Interviewer: This site on catechol 2,3-dioxygenase, from Actinomycetes, is largely loops, with charged side chains, aromatic rings and backbone groups close together. How does a nanobody cover such a mixed surface without stranding polar groups away from water? Both chains are numbered sequentially, so antibody numbering schemes don't apply.

The target: MKLHHVQISMPAGAEDEARRFYGDALGLREVQKPPSLVGRGGCWFRAYDGDVIVAEIHLGVDSPFRPANKAHPGLVCESLDELEAVAERIERGTYEVSWAERDTFEGYARFHARDGFGNRIEVMTPTE

The starting nanobody: EVQLVESGGGLVQAGGSLRLSCVASGIDISGDLMAWYRQPPGNERDWVATINKGGQRYADSVKGRFTVSRDNAKNTLYLQMNSLEPEDTATYYCWDAESQIWGQGTLVTVSS

Predicted structure:
Amino acid sequence: MKLHHVQISMPAGAEDEARRFYGDALGLREVQKPPSLVGRGGCWFRAYDGDVIVAEIHLGVDSPFRPANKAHPGLVCESLDELEAVAERIERGTYEVSWAERDTFEGYARFHARDGFGNRIEVMTPTE
Amino acid sequence: EVQLVESGGGLVQAGGSLRLSCVASGIDISGDLMAWYRQPPGNERDWVATINKGGQRYADSVKGRFTVSRDNAKNTLYLQMNSLEPEDTATYYCWDAESQIWGQGTLVTVSS
């Protein structure tokens, strides 16, 4: 089996803020929700390798909203140069980036970021 | 012991202003992602504003009227609320992402 998507909670009515982080800062592409699900609010994002979908994140409205304490998706990029470029774009979007755990996962370099709601995202690349 | 304590709630007339404080003890909140939430009577807790190192974010319903800020020397988070409306009536909670703690809340009542 393969991972299809990860759902992350968001507050009602905050889709534009979600787009600023997951679209503009993180660099995922927003896709339209199926017509049957549009009425629930939220927004969906994909990462691609060429024409292939390689990751999908669903921001779903949750009421009451609370960001998860530990749960977060981890995304893999192809190189240290790309990892650093993504981190810089997130920082330019005025979001927090933490390198505190850069070297604590053997075989990878990584950073953690938080979206505008306090949800954590991990981005990483293999180092050997 | 780690605590967040909100204060500054009360009764205010529509169009008025109020400033909420959230004093942290047992942790240093400098640079932390922190947020304000509110729970209207009979409704669920809702996001109001977030502050981090890079700036502030606001729910659409409060944008332009509310300002979140922080005084690192006093270890205190603030919410300045202007142009208050009856729909802003709620218990307001502060939250710190690093410690994952909530305050006890402070009640704001906006009368017409």

Designer: We can examine that swap by swap, comparing each variant with the baseline, the best design so far. Every structure and outcome here comes from computation, not measurement.

Interviewer: Is there any predicted binding benefit from N52F, in CDR2?

Designer: None, it's a liability. The binder's Asn52 only grazes the target's Thr94, Tyr95 and Glu96, and with phenylalanine no reliable binding pose emerges. The ring may be too bulky for that spot.

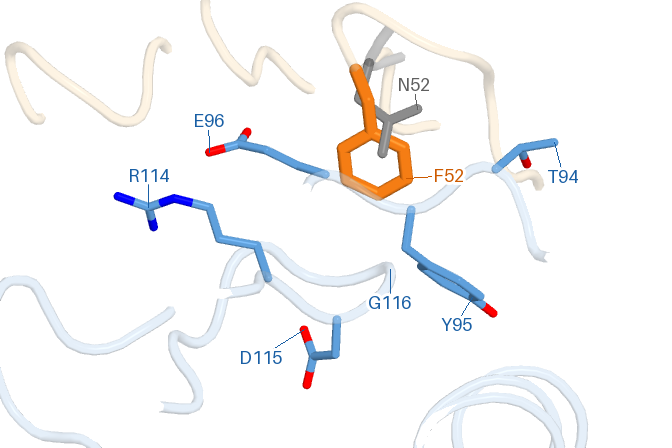
N52F near the target's Thr94, Tyr95 and Glu96, with the old side chain gray, the new one orange and target residues blue. Here and below, any dashes link polar atoms that lie close in one sampled model; the text counts only contacts that most of the models share.

Interviewer: Does R57I, also in CDR2, give the target a stronger partner?

Designer: Yes, a stronger one is predicted, and it becomes the baseline. Arg57 lies against the target's Glu17 and Tyr95, forms a salt bridge with Glu17, and hydrogen-bonds to Thr94 and the Gly93 backbone. Isoleucine gives up those bonds and rests on Glu17 and Phe117.

The pose shifts too. The binder's Leu33 gains contact with Gly116 and Phe117, and its Lys53 with Thr94, while Tyr37 and Trp47 each lose a contact and Thr50 loses a hydrogen bond. Nonpolar packing may be worth more here than the salt bridge, though the rearrangement clouds the cause.

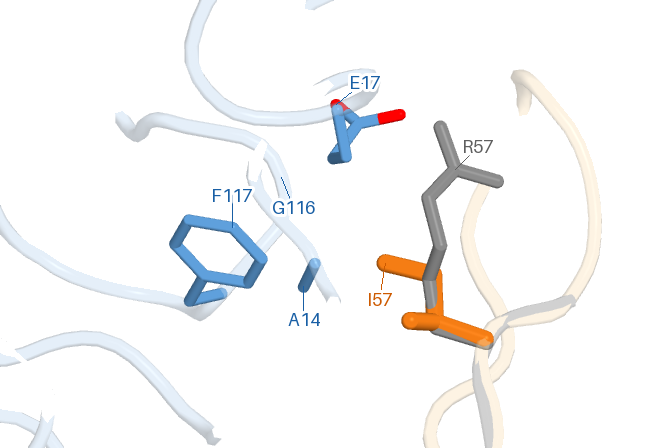
R57I by the target's Glu17 and Phe117, with the old binder laid onto the new pose.

Interviewer: Would you label I57N a gain, a loss or neutral?

Designer: A large predicted loss. Ile57 leans on the target's Glu17 and Phe117, whereas the asparagine variant finds no dependable pose. A polar amide is probably a poor substitute for hydrocarbon beside that ring.

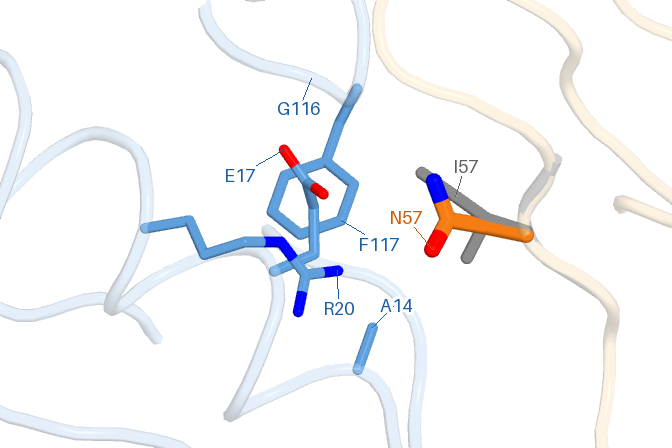
I57N near the target's Glu17 and Phe117, with the variant laid onto the earlier design's pose.

Interviewer: Tighter or looser binding after I57S?

Designer: Much looser, as modelled. Isoleucine's contacts again give way to an uncertain placement. Serine is both small and polar, so it likely supplies little of the packing.

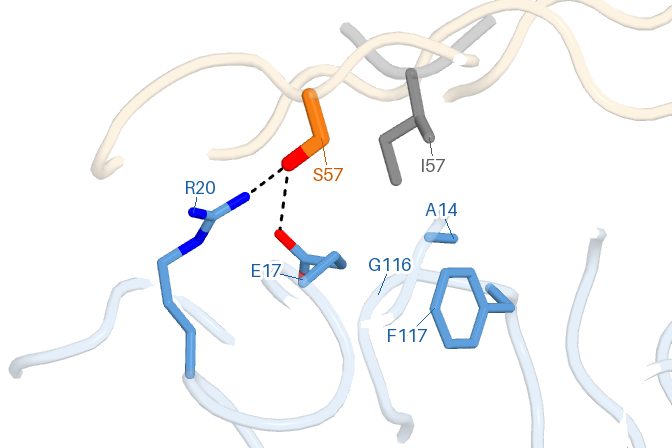
I57S near the target's Glu17, Gly116 and Phe117.

Interviewer: Sort L33A, in CDR1: stronger binder, weaker binder or no change?

Designer: A far weaker binder is predicted. Leu33 covers the target's Gly116, Phe117 and Gly118, and with alanine the complex has no trustworthy arrangement. Glycines leave their backbone open for a partner to lie against, and a methyl group probably can't reach it.

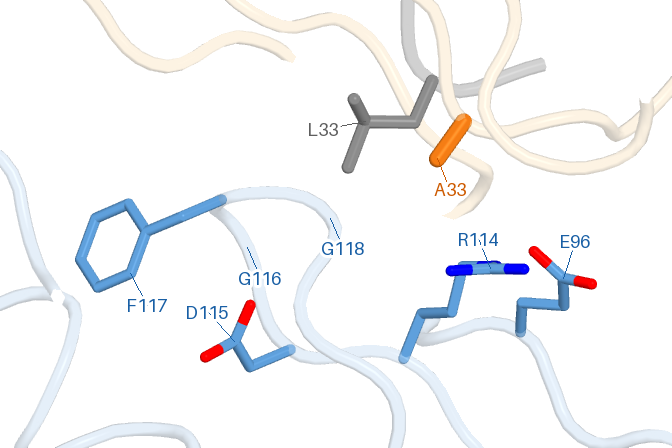
L33A beside the target's Gly116, Phe117 and Gly118.

Interviewer: Does binding benefit from L33R?

Designer: No, it's a severe predicted liability. Arginine has length, yet no convincing pose replaces leucine's fit on those three residues. Its charge may be costly to bury, especially near the target's Arg114.

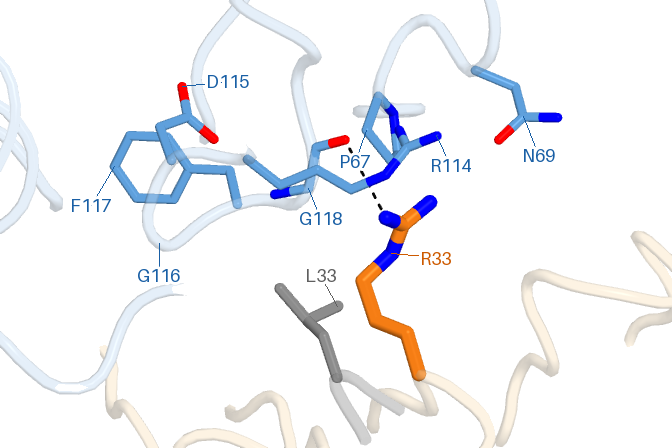
L33R near the target's Arg114, Gly116, Phe117 and Gly118.

Interviewer: Does L33F make the nanobody a stronger partner?

Designer: Yes, far stronger by prediction, and it's the new baseline. Compared with leucine, Phe33 keeps the target's Phe117 and Gly118, leaves Gly116, and adds Glu96 and Arg114. A flat, nonpolar ring plausibly suits both the glycine backbone and the arginine's face.

The pose moves again. The binder's Tyr37 regains the target's Phe65 and hydrogen-bonds to the Phe117 backbone, and its Glu44 meets Ser63. Its Asp46 lets go of Pro64 and Phe65, and Trp47 leaves Phe65. Ile57 now sits against the target's Thr94 and Tyr95.

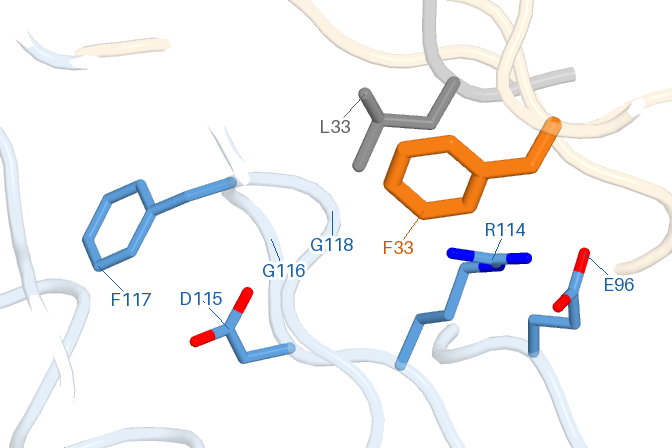
L33F among the target's Glu96, Arg114, Phe117 and Gly118.

Interviewer: Gain, loss or neutral for I57V?

Designer: A large computed loss. Valine touches the target's Glu17 instead of Thr94 and Tyr95, and the binder's Phe33 loses Glu96. Valine is just one carbon smaller, which suggests that reach matters as well as nonpolar character.

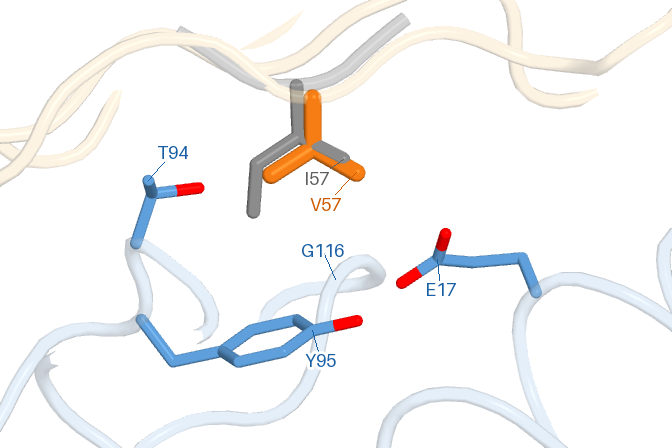
I57V near the target's Glu17, Thr94 and Tyr95.

Interviewer: Is binding tighter or looser with A97N, in CDR3?

Designer: Far looser, in the prediction. Ala97 skims the target's Arg114, and asparagine only brushes that residue, Pro67 and Asn69. The binder's Trp95 gains Arg66 but loses Gly118, Phe33 loses Glu96, and Tyr37 loses its backbone hydrogen bond. The larger side chain seems to disturb its neighbours while adding little itself.

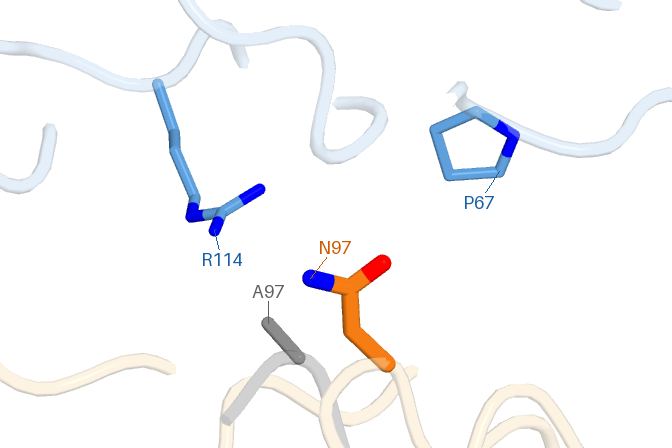
A97N beside the target's Pro67 and Arg114.

Interviewer: Where does T50K, in CDR2, belong: stronger, weaker or unchanged?

Designer: Much weaker, as computed. In this baseline, Thr50 hydrogen-bonds to the target's Gly116 backbone. With lysine, the docking is unresolved. A long, charged chain probably can't fit where a short hydroxyl-bearing one does.

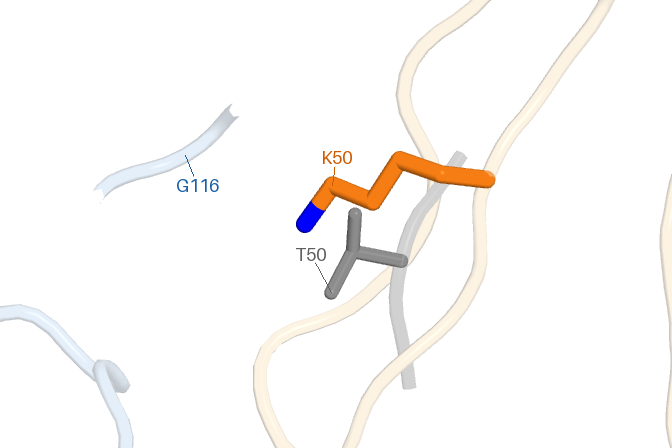
T50K beside the target's Gly116.

Interviewer: Any benefit from G55A, in the same loop?

Designer: None, it's a major predicted liability. Gly55 has only a glancing contact with the target's Thr94, and alanine packs against it, so the contacts don't explain this. Perhaps the loop needs a backbone shape that glycine adopts more easily.

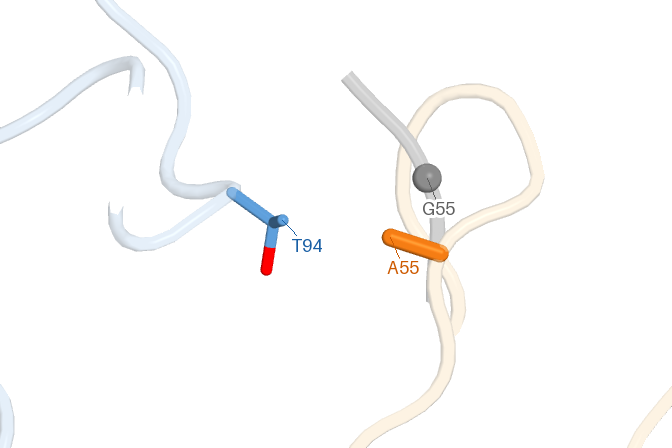
G55A beside the target's Thr94.

Interviewer: Does the target get a stronger partner from F33Y?

Designer: No, a far weaker one is expected. Phe33 nestles among the target's Glu96, Arg114, Phe117 and Gly118, but tyrosine yields no credible pose. The only addition is a hydroxyl, which may lack room or a hydrogen-bonding partner.

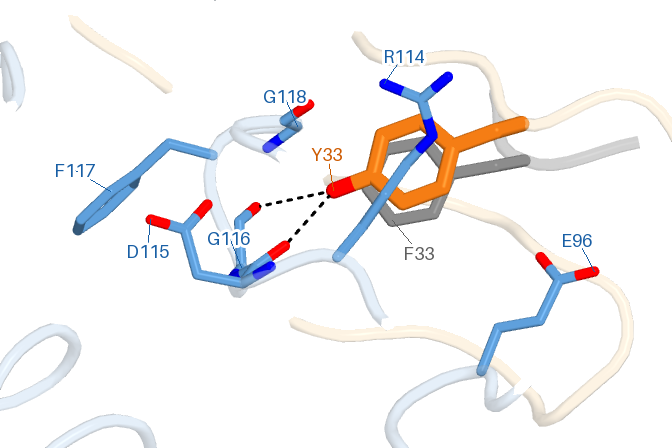
F33Y among the target's Glu96, Arg114, Phe117 and Gly118.

Interviewer: Is Q100K, in CDR3, a gain, a loss or neutral?

Designer: A predicted loss. Glutamine and lysine both lie against the target's Asn69, so the contacts offer no explanation. The new positive charge could be unwelcome near the target's Lys70, but that's conjecture.

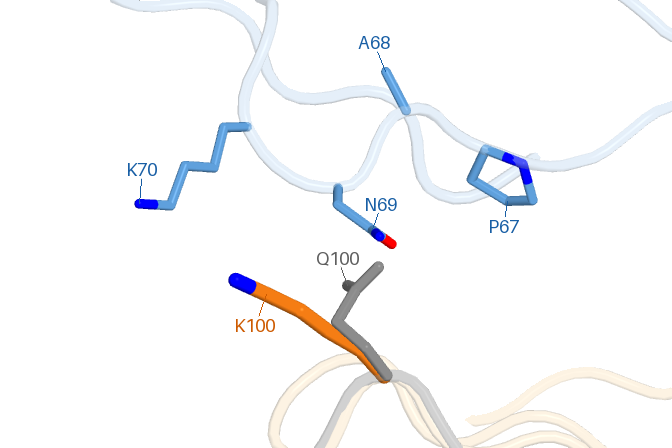
Q100K near the target's Asn69 and Lys70.

Interviewer: Tighter or looser after F33Q?

Designer: Much looser, as modelled. Glutamine keeps the target's Arg114 and hydrogen-bonds to the Asp115 backbone, but gives up the ring's contacts with Glu96, Phe117 and Gly118. The new bond apparently can't repay that lost packing.

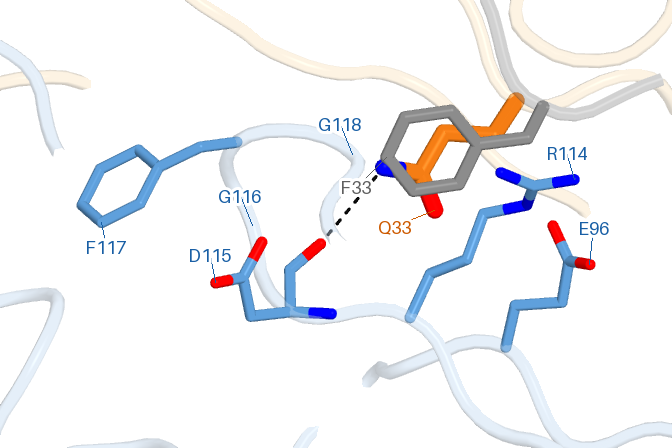
F33Q near the target's Arg114, Asp115 and Phe117.

Interviewer: How does T50Q sort: stronger, weaker or no change?

Designer: Far weaker, by prediction. Threonine bonds to the target's Gly116 backbone, while the glutamine variant has no secure placement. Glutamine is neutral and can donate hydrogen bonds, so length may be the problem it shares with lysine.

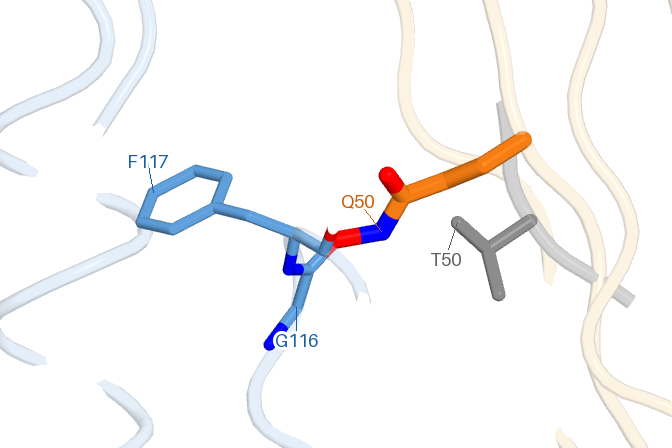
T50Q beside the target's Gly116 and Phe117.

Interviewer: Is there a binding benefit from I57E?

Designer: None, it's a heavy predicted liability. Ile57 packs against the target's Thr94 and Tyr95, and glutamate leaves the pose in doubt. It trades hydrocarbon for a carboxylate, which the target's nearby Glu17 may also repel.

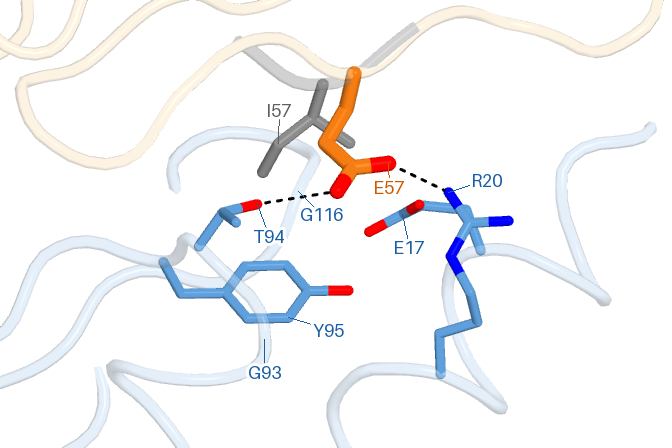
I57E near the target's Glu17, Thr94 and Tyr95.

Interviewer: Does G54S, in CDR2, give the target a stronger partner?

Designer: Yes, a stronger one is predicted, and it becomes the baseline. Gly54 scarcely reaches the target's Thr94. Serine settles against it and hydrogen-bonds to the Tyr95 backbone, probably securing the loop with little added bulk.

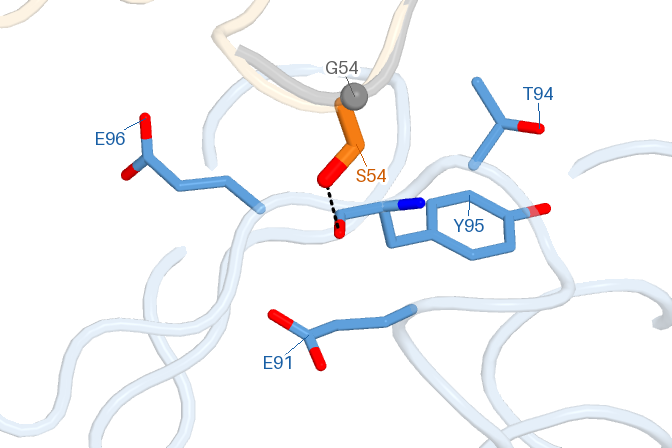
G54S beside the target's Thr94 and Tyr95.

Interviewer: What label does S54W get: gain, loss or neutral?

Designer: A predicted loss. Tryptophan keeps the target's Thr94 and spreads over Glu91, Glu96 and Val97, but serine's backbone hydrogen bond disappears, and the binder's Asn52 loses contact with Glu96. Wider coverage seems to be worth less here than a well-placed bond.

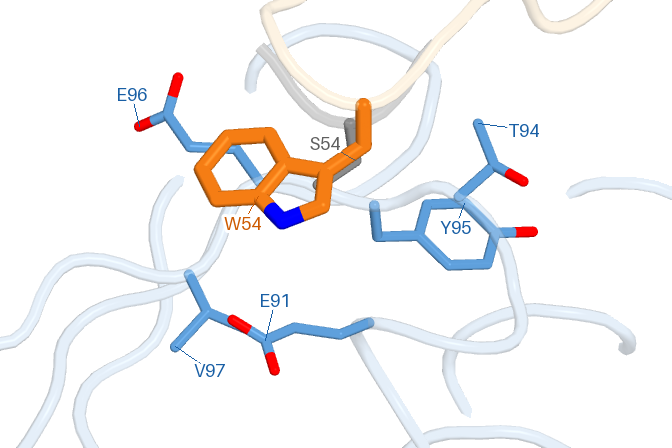
S54W among the target's Glu91, Thr94, Glu96 and Val97.

Interviewer: Which design is best overall?

Designer: The one carrying R57I, L33F and G54S. Its interface is confidently modelled, and it's predicted to bind far better than the starting nanobody.

Its sequence: EVQLVESGGGLVQAGGSLRLSCVASGIDISGDFMAWYRQPPGNERDWVATINKSGQIYADSVKGRFTVSRDNAKNTLYLQMNSLEPEDTATYYCWDAESQIWGQGTLVTVSS

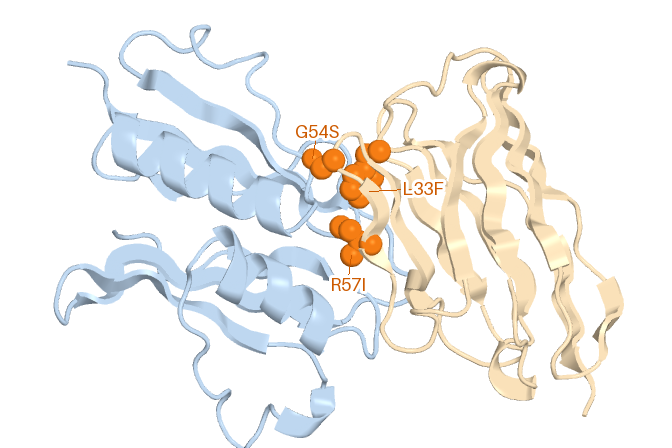
The whole final complex, with the target pale blue, the binder pale orange and the side chains that differ from the start as orange spheres.

Interviewer: So what does this target want from a binder?

Designer: The predictions favor close-fitting nonpolar side chains, supported by hydrogen bonds to the target's backbone. Binder position 33 does best with phenylalanine against the target's Glu96, Arg114, Phe117 and Gly118, and position 57 with isoleucine against Thr94 and Tyr95. Short polar residues suit positions 50, 52 and 54, where threonine, asparagine and serine bond to the backbones of the target's Gly116, Thr94 and Tyr95, respectively.

Around them, the binder's Tyr37 and Trp47 add packing and backbone bonds on the target's loop at Gly116 and Phe117. Its Trp95, Gln100 and Trp102 meet the target's Pro67, Asn69 and Arg66. Of these five, only Gln100 is put to the test.

The predictions also favor keeping the binder's Gly55 and Ala97 small and Gln100 uncharged. They argue against smaller, polar or charged replacements at 33 and 57, long side chains at 50, and bulky rings at 52 and 54. An extra contact is no sure improvement, particularly when it costs the packing or backbone bonds already in place.